Review of minibinder variants against YmgB/AriR

The target is the biofilm development protein YmgB/AriR.

Target sequence: MGIPGQALQNTHETLSQIIGKGIMELHRQGVDIQLGNLLAYLTGEQEKESDEARRFFIDLAIGLLSI

Starting binder: SSEEAADMILAAAAGGVARYLARGRLPKAERFARLSIRWVGAILADTQEFVRRHPDSADGRRVLARVASFYARLRARLAEILNDYYRRHGLPPN

Predicted complex (target, then binder):
């Protein structure tokens, strides 16, 4: 059993996965990979997401990209 | 490193609150701030429990200090953003 501090690193990995998936999905759809397009995509994904934890992490990803 | 992850999470939470505020969505900004604080608060509580169960763990005490400091920084930063918004818009502090 590891020290609970791993949760912060796990969050970093989760945000990276969300953003990376977003970029790959834009590419698959033929949408230009631009910050505005990524933000719009992630916003739509967040609104469709039924899992509260996943919705929160998508919100964090959007926040990170907005600074 | 865990310091880098904490800094990124702080920036992400602050950015999210600021984004909701910029879009005129104050209740959403407030809720997102509360969710961010509650989430890190849960990590702090888990870390406190670990240290309670393993009182001789120097690593546990070190992680606890870092998480507690991060929790305090997060609360302060999000409050600063919201209070600045309230002041700029003539709203009472929350």
């Amino acid at each position: 059993m590891g020290i609970p501090g791993q949760a912060l690193q796990n969050t970093h990995e989760t945000l990276s996965q969300i953003i990376g998936k977003g970029i790959m999905e834009l590419h698959r759809q033929g949408v230009d990979i631009q910050l505005g397009n990524l933000l719009a995509y992630l916003t739509g994904e967040q609104e469709k997401e039924s899992d509260e934890a996943r919705r929160f992490f998508i919100d964090l990803a959007i926040g990170l990209l907005s600074i | 490193s865990s310091e880098e992850a904490a800094d990124m999470i702080l920036a992400a939470a602050a950015g999210g609150v600021a984004r909701y505020l910029a879009r005129g969505r104050l209740p959403k900004a407030e809720r997102f701030a509360r969710l961010s604080i509650r989430w890190v608060g849960a990590i702090l509580a888990d870390t406190q429990e670990f240290v309670r169960r393993h009182p001789d763990s120097a690593d546990g005490r070190r992680v606890l200090a870092r998480v507690a400091s991060f929790y305090a920084r997060l609360r302060a930063r999000l409050a600063e953003i919201l209070n600045d918004y309230y002041r700029r818009h003539g709203l009472p502090p929350n």

All structures and changes in binding described here are computed, and none has been checked by measurement.

The first mutant changes binder Asp59 to Leu in helix 3, where the aspartate only grazes target Ile3. With this mutation, the binder's hold is predicted to loosen relative to the starting design. Leucine reaches Ile3 no better, and although binder Val63 gains contact with target Pro4, the contacts do not explain the loss.

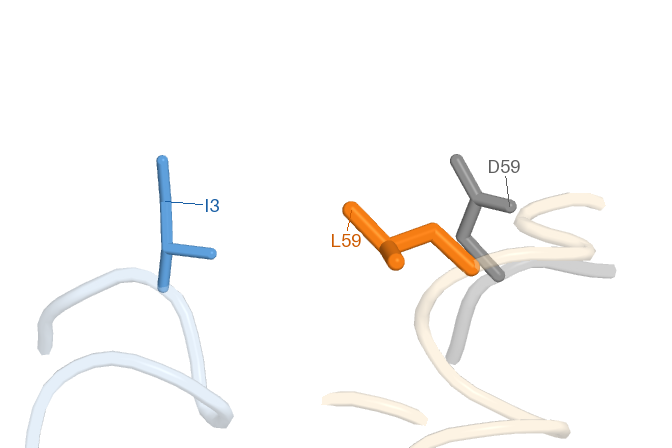
Binder Asp59 to Leu beside target Ile3, with the old side chain gray, the new one orange and target residues blue. Throughout, dashed lines are the polar contacts of just the one model drawn; some don't hold up in repeat predictions, and the text doesn't count them.

Binder Phe50 to Ile replaces a helix 2 ring that rests against target Ile3 and Pro4. Relative to the running best, the mutation strongly disfavors complex formation in the model. Isoleucine keeps Pro4 but loses Ile3, probably because its shorter, branched side chain cannot span both.

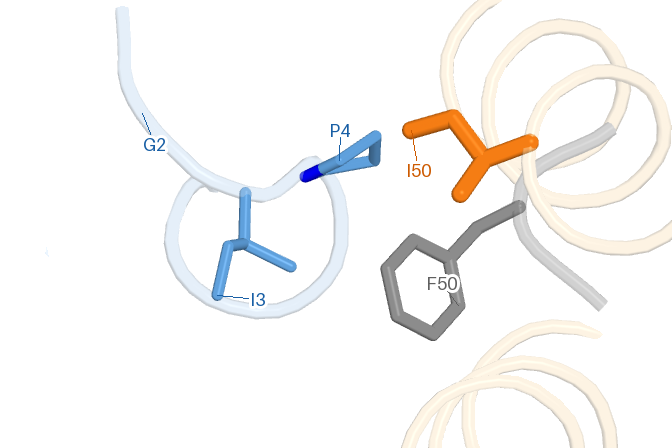
Binder Phe50 to Ile, with target Gly2, Ile3 and Pro4.

Binder Phe50 to Leu takes the same ring away from target Ile3 and Pro4. Carrying it, the binder is expected to attach far less firmly. Leucine merely brushes target Gly2 and Pro4, which suggests that this loop needs a broad ring and that hydrophobicity alone is insufficient.

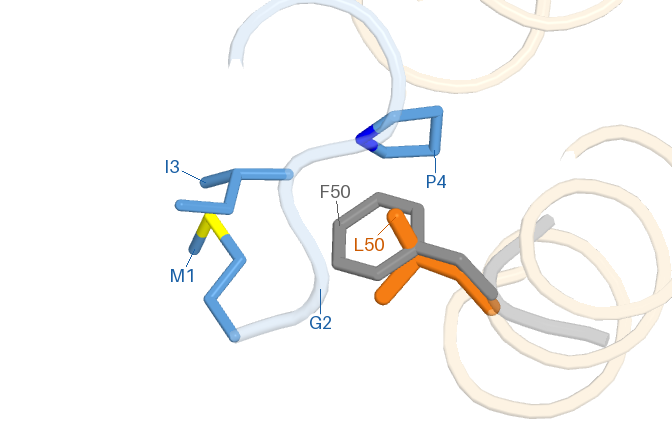
Binder Phe50 to Leu, with target Met1 through Pro4.

Binder Asp59 to Asn removes the charge from the side chain that skims target Ile3. This binder is predicted to stick about as well as the running best, and the mutation is not kept. Asparagine makes no lasting target contact, while binder Val63 again meets target Pro4. Set beside leucine, it suggests that polarity matters more here than charge.

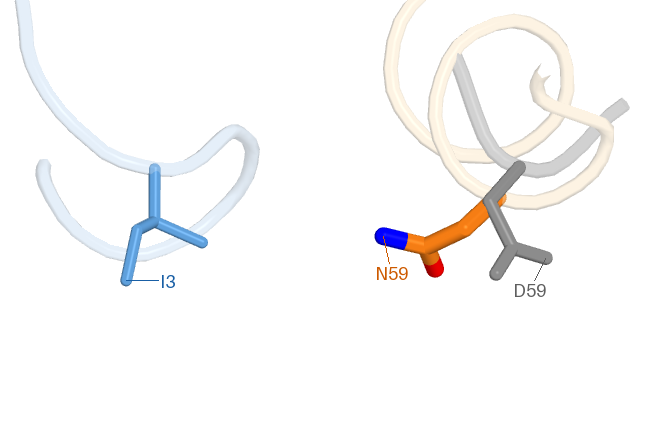
Binder Asp59 to Asn, with target Ile3.

Binder Asp46 to His and Phe50 to Met come together in helix 2. Both original residues lie against target Pro4, and the phenylalanine also covers Ile3. The mutant's computed binding falls far below the running best, and it has no reliable placement on the target. Losing the ring would fit the earlier results, but the histidine's share is unknown.

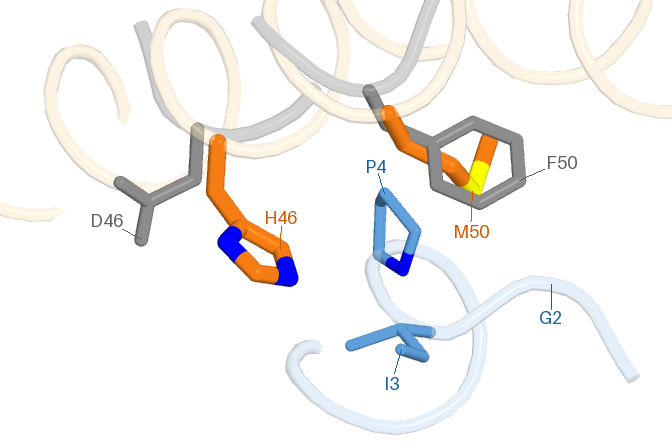
Binder Phe50 to Met and Asp46 to His, with target Gly2, Ile3 and Pro4.

The next mutant pairs binder Ser1 to Gly, at the chain's tip just within reach of target Gln9, with Ser36 to Tyr, in helix 2 against target Phe56. It is predicted to bind far less avidly than the running best. Its bound arrangement is uncertain; tyrosine may crowd a space suited to serine, though neither mutation is tested alone.

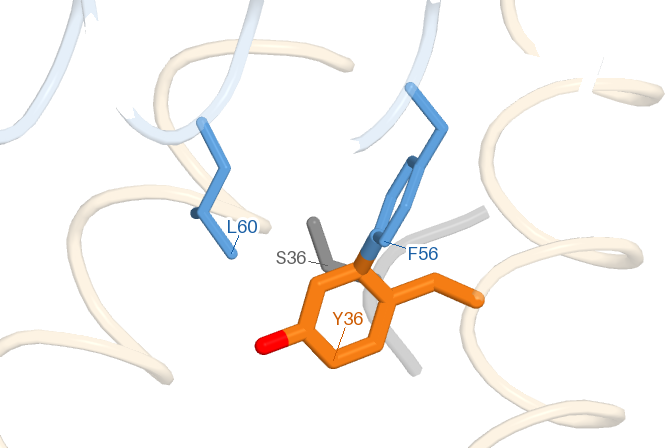
Binder Ser36 to Tyr, with target Phe56 and Leu60.

Binder Ser36 to Asn and Thr47 to Ile alter the serine against target Phe56 and a helix 2 threonine that lightly touches target Pro4. With both present, the modelled hold loosens greatly. No dependable complex emerges. A second large loss involving binder Ser36 hints that space there is tight, but the isoleucine could also be responsible.

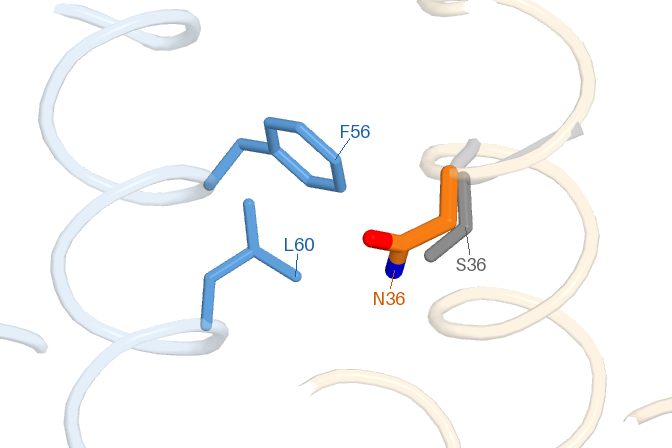
Binder Ser36 to Asn, laid onto the earlier design's pose, with target Phe56 and Leu60.

Binder Arg19 to Thr and Trp39 to Ile shorten a helix 1 residue lying on target Ile62 and a helix 2 residue nestled among target Thr11, Phe56 and Phe57. Relative to the running best, the pair is predicted to strongly disfavor complex formation. The new contacts cannot be trusted. Removing the large ring plausibly leaves a gap, although the two effects cannot be separated.

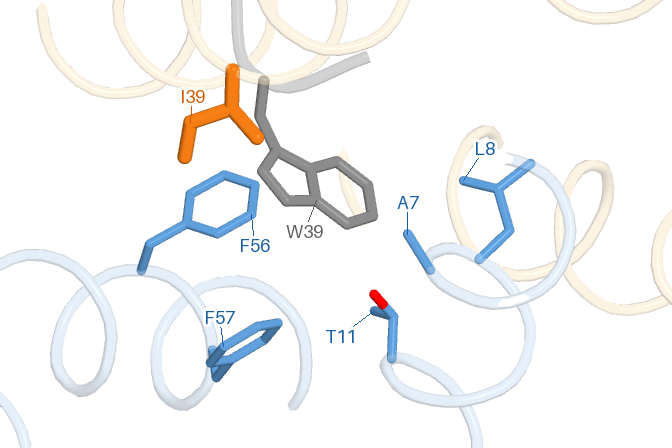
Binder Trp39 to Ile, with target Ala7, Leu8, Thr11, Phe56 and Phe57.

Binder Arg19 to Gln, at target Ile62, accompanies Phe32 to Lys, which replaces a helix 2 ring covering target Phe56, Asp59 and Leu60. Carrying both, the binder is expected to attach much less firmly. The model settles on no clear placement. Burying a charge on this largely hydrophobic patch may be costly, even beside an aspartate, but the glutamine may contribute too.

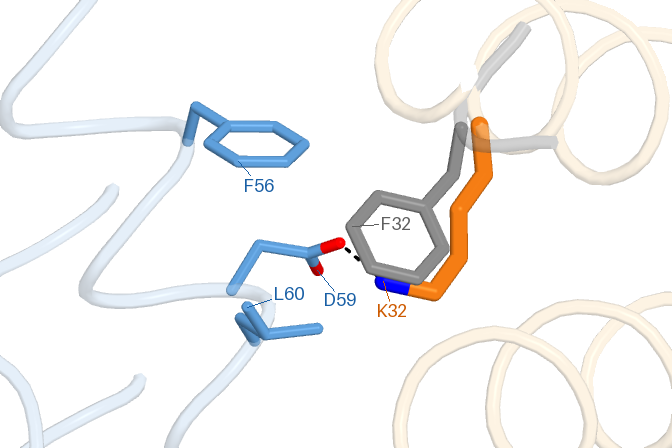
Binder Phe32 to Lys, with target Phe56, Asp59 and Leu60.

Binder Arg19 to Phe changes only the helix 1 residue on target Ile62. The binder bearing it is predicted to stick better, and it replaces the starting design as the running best. The ring keeps Ile62 and adds target Leu39 and Ser66, probably covering this mostly nonpolar surface better than a flexible, charged chain. Elsewhere, binder Arg25 forms a salt bridge with target Glu47, and binder Lys28 a hydrogen bond with target Gln46.

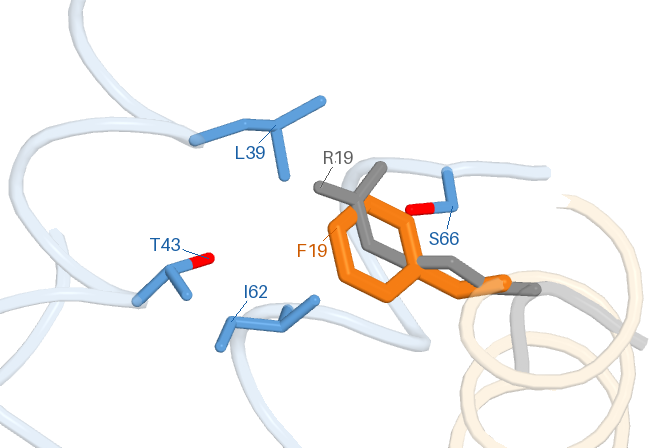
Binder Arg19 to Phe, with target Leu39, Thr43, Ile62 and Ser66.

Binder Tyr20 to Phe and Phe32 to Ser alter a helix 1 tyrosine that touches and hydrogen bonds to target Asp59, and the ring over target Phe56, Asp59 and Leu60. The mutant's predicted binding greatly underperforms the running best. Binder Ser32 takes up a hydrogen bond to target Asp59, but binder Phe20 only skims the surface. The binder gains contacts at target Glu52, Arg55 and Leu60 and loses others at Ala7, Leu8 and Thr11, suggesting that the pair shifts how it sits.

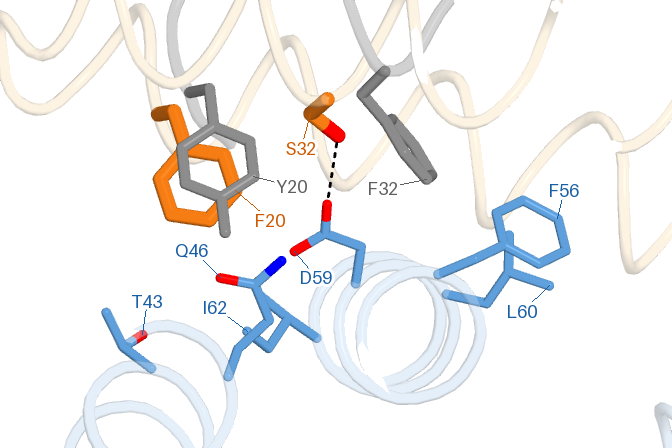
Binder Tyr20 to Phe and Phe32 to Ser, with target Thr43, Phe56, Asp59, Leu60 and Ile62.

Binder Phe19 to Ser puts a small polar group where the ring meets target Leu39, Ile62 and Ser66. This mutant is expected to bind less avidly than the running best. Serine hardly reaches Ile62 and Ser66, and the links to target Glu47 and Gln46 disappear, supporting the inference that a large nonpolar side chain suits this position.

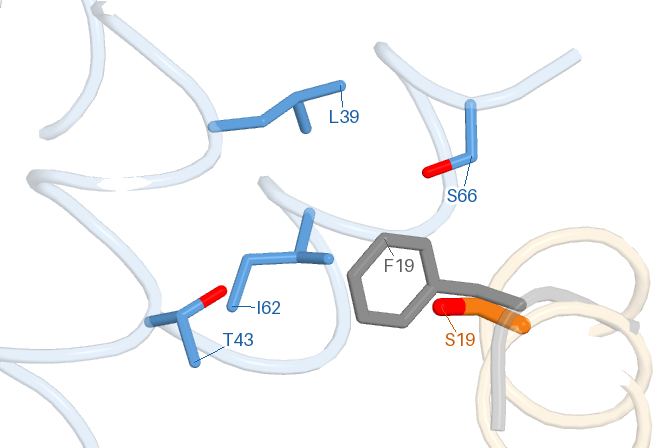
Binder Phe19 to Ser, with target Leu39, Thr43, Ile62 and Ser66.

Binder Ala5 to Asp introduces a charge in helix 1, where alanine sits against target Leu8. With it present, the predicted hold tightens, and this mutant becomes the running best. Aspartate only grazes target Gln9 and His12, while binder Trp39 gains target Leu8 and Leu60, and binder Ile43 leaves target Ala7. The polar neighbors may suit aspartate, or the benefit may come from the repacking.

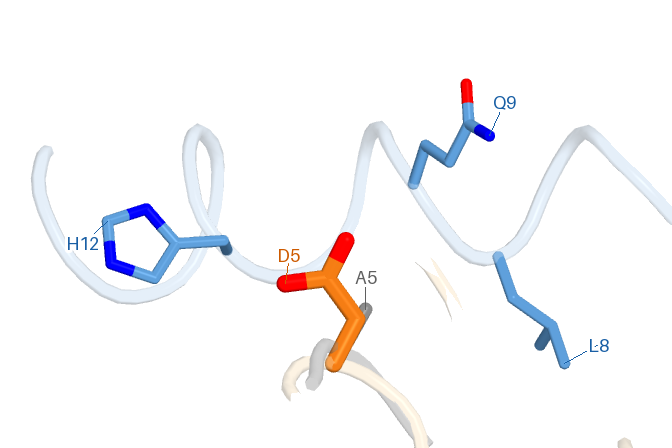
Binder Ala5 to Asp, with target Leu8, Gln9 and His12.

Binder Phe32 to Val shrinks the side chain spanning target Phe56, Asp59 and Leu60. Relative to the running best, it disfavors complex formation in the model. Valine retains only target Asp59, and binder Trp39 loses target Leu8 and Leu60. With no second mutation involved, the likely cause is that valine falls short of the hydrophobic patch.

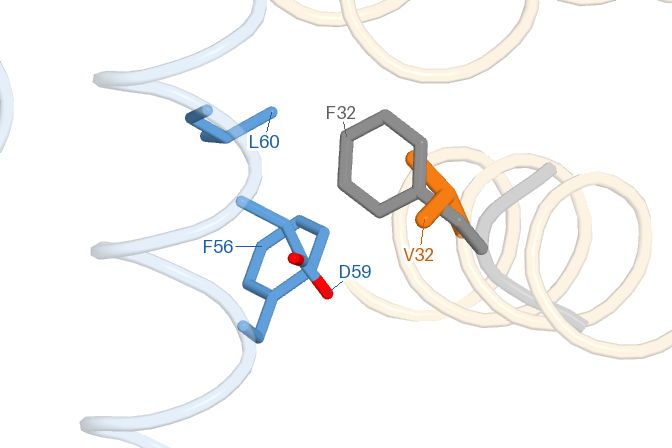
Binder Phe32 to Val, with target Phe56, Asp59 and Leu60.

Binder Trp39 to Phe comes with Phe70 to Leu. The tryptophan touches target Leu8, Thr11, Phe56, Phe57 and Leu60, and the helix 3 phenylalanine touches Leu8. Carrying both mutations, the binder is predicted to attach more firmly and becomes the running best. Binder Phe39 keeps target Thr11, Phe56 and Phe57, while binder Leu70 scarcely meets target Leu8. Binder Asp5 now lies against Leu8 and hydrogen bonds to target His12, and binder Ile43 regains target Ala7. The smaller side chains may let the helices settle better, but neither can be credited alone.

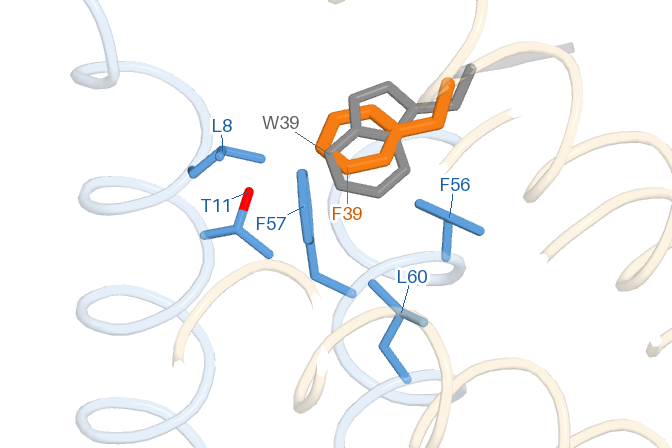
Binder Trp39 to Phe, with target Leu8, Thr11, Phe56, Phe57 and Leu60.

Binder Lys28 to Tyr replaces a helix 2 residue that hydrogen bonds to target Gln46 and forms a salt bridge with target Asp59. This binder is predicted to stick about as well as the running best, which stays unchanged. Tyrosine hydrogen bonds to both partners and leans on the aspartate, perhaps offsetting the lost charge pairing.

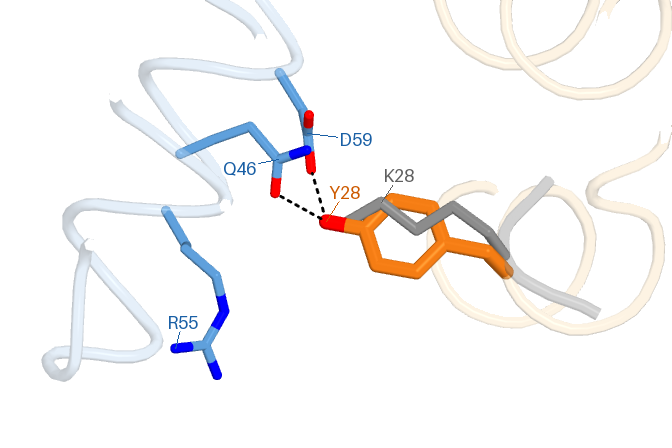
Binder Lys28 to Tyr, with target Gln46, Arg55 and Asp59.

Binder Ser2 to Val alters the start of helix 1, in faint contact with target Leu8. The mutant's computed binding roughly parallels the running best, and it is not carried forward. Valine only brushes target Gly5 and Leu8, probably too far out at the rim to matter.

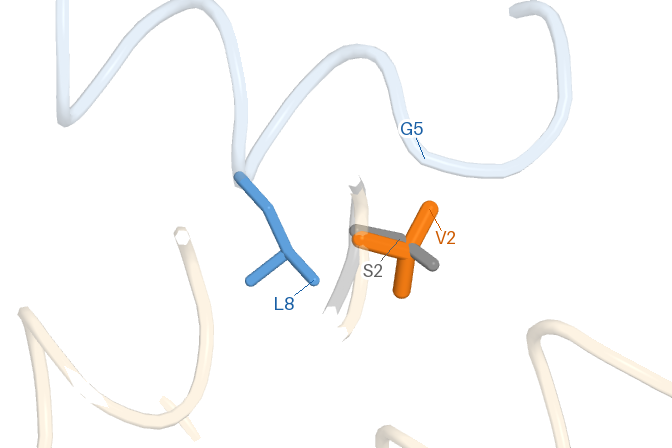
Binder Ser2 to Val, with target Gly5 and Leu8.

The best design overall carries Ala5 to Asp, Arg19 to Phe, Trp39 to Phe and Phe70 to Leu. It is predicted to bind far better than the starting design, and its interface is modelled with confidence.

Final binder: SSEEDADMILAAAAGGVAFYLARGRLPKAERFARLSIRFVGAILADTQEFVRRHPDSADGRRVLARVASLYARLRARLAEILNDYYRRHGLPPN

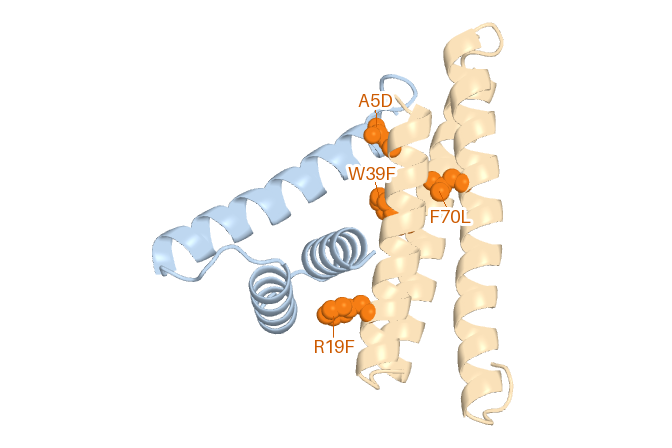
The whole final complex, with the target pale blue, the binder pale orange and side chains that differ from the start as orange spheres.

The predictions favor a binder that lays aromatic rings across this target's hydrophobic patches. The clearest cases are binder Phe19 on target Leu39 and Ile62, binder Phe32 on target Phe56 and Leu60, and binder Phe50 on the target loop around Pro4. Binder position 39 also appears to suit a ring, with phenylalanine favored when paired with Leu70. Binder Met8, Ile9 and Ala12, which are never varied, add nonpolar packing around target Leu8, Thr11 and Leu64.

Around this core, the favored design places polar partners: binder Asp5 at target His12, binder Tyr20 at target Asp59, and binder Lys28, or equally a tyrosine, between target Gln46 and Asp59. The predictions argue against smaller or polar replacements for the rings at binder positions 19, 32 and 50, and against leucine at binder position 59. More tentatively, since the evidence comes only from double mutants, they favor keeping binder Ser36 small where it faces target Phe56.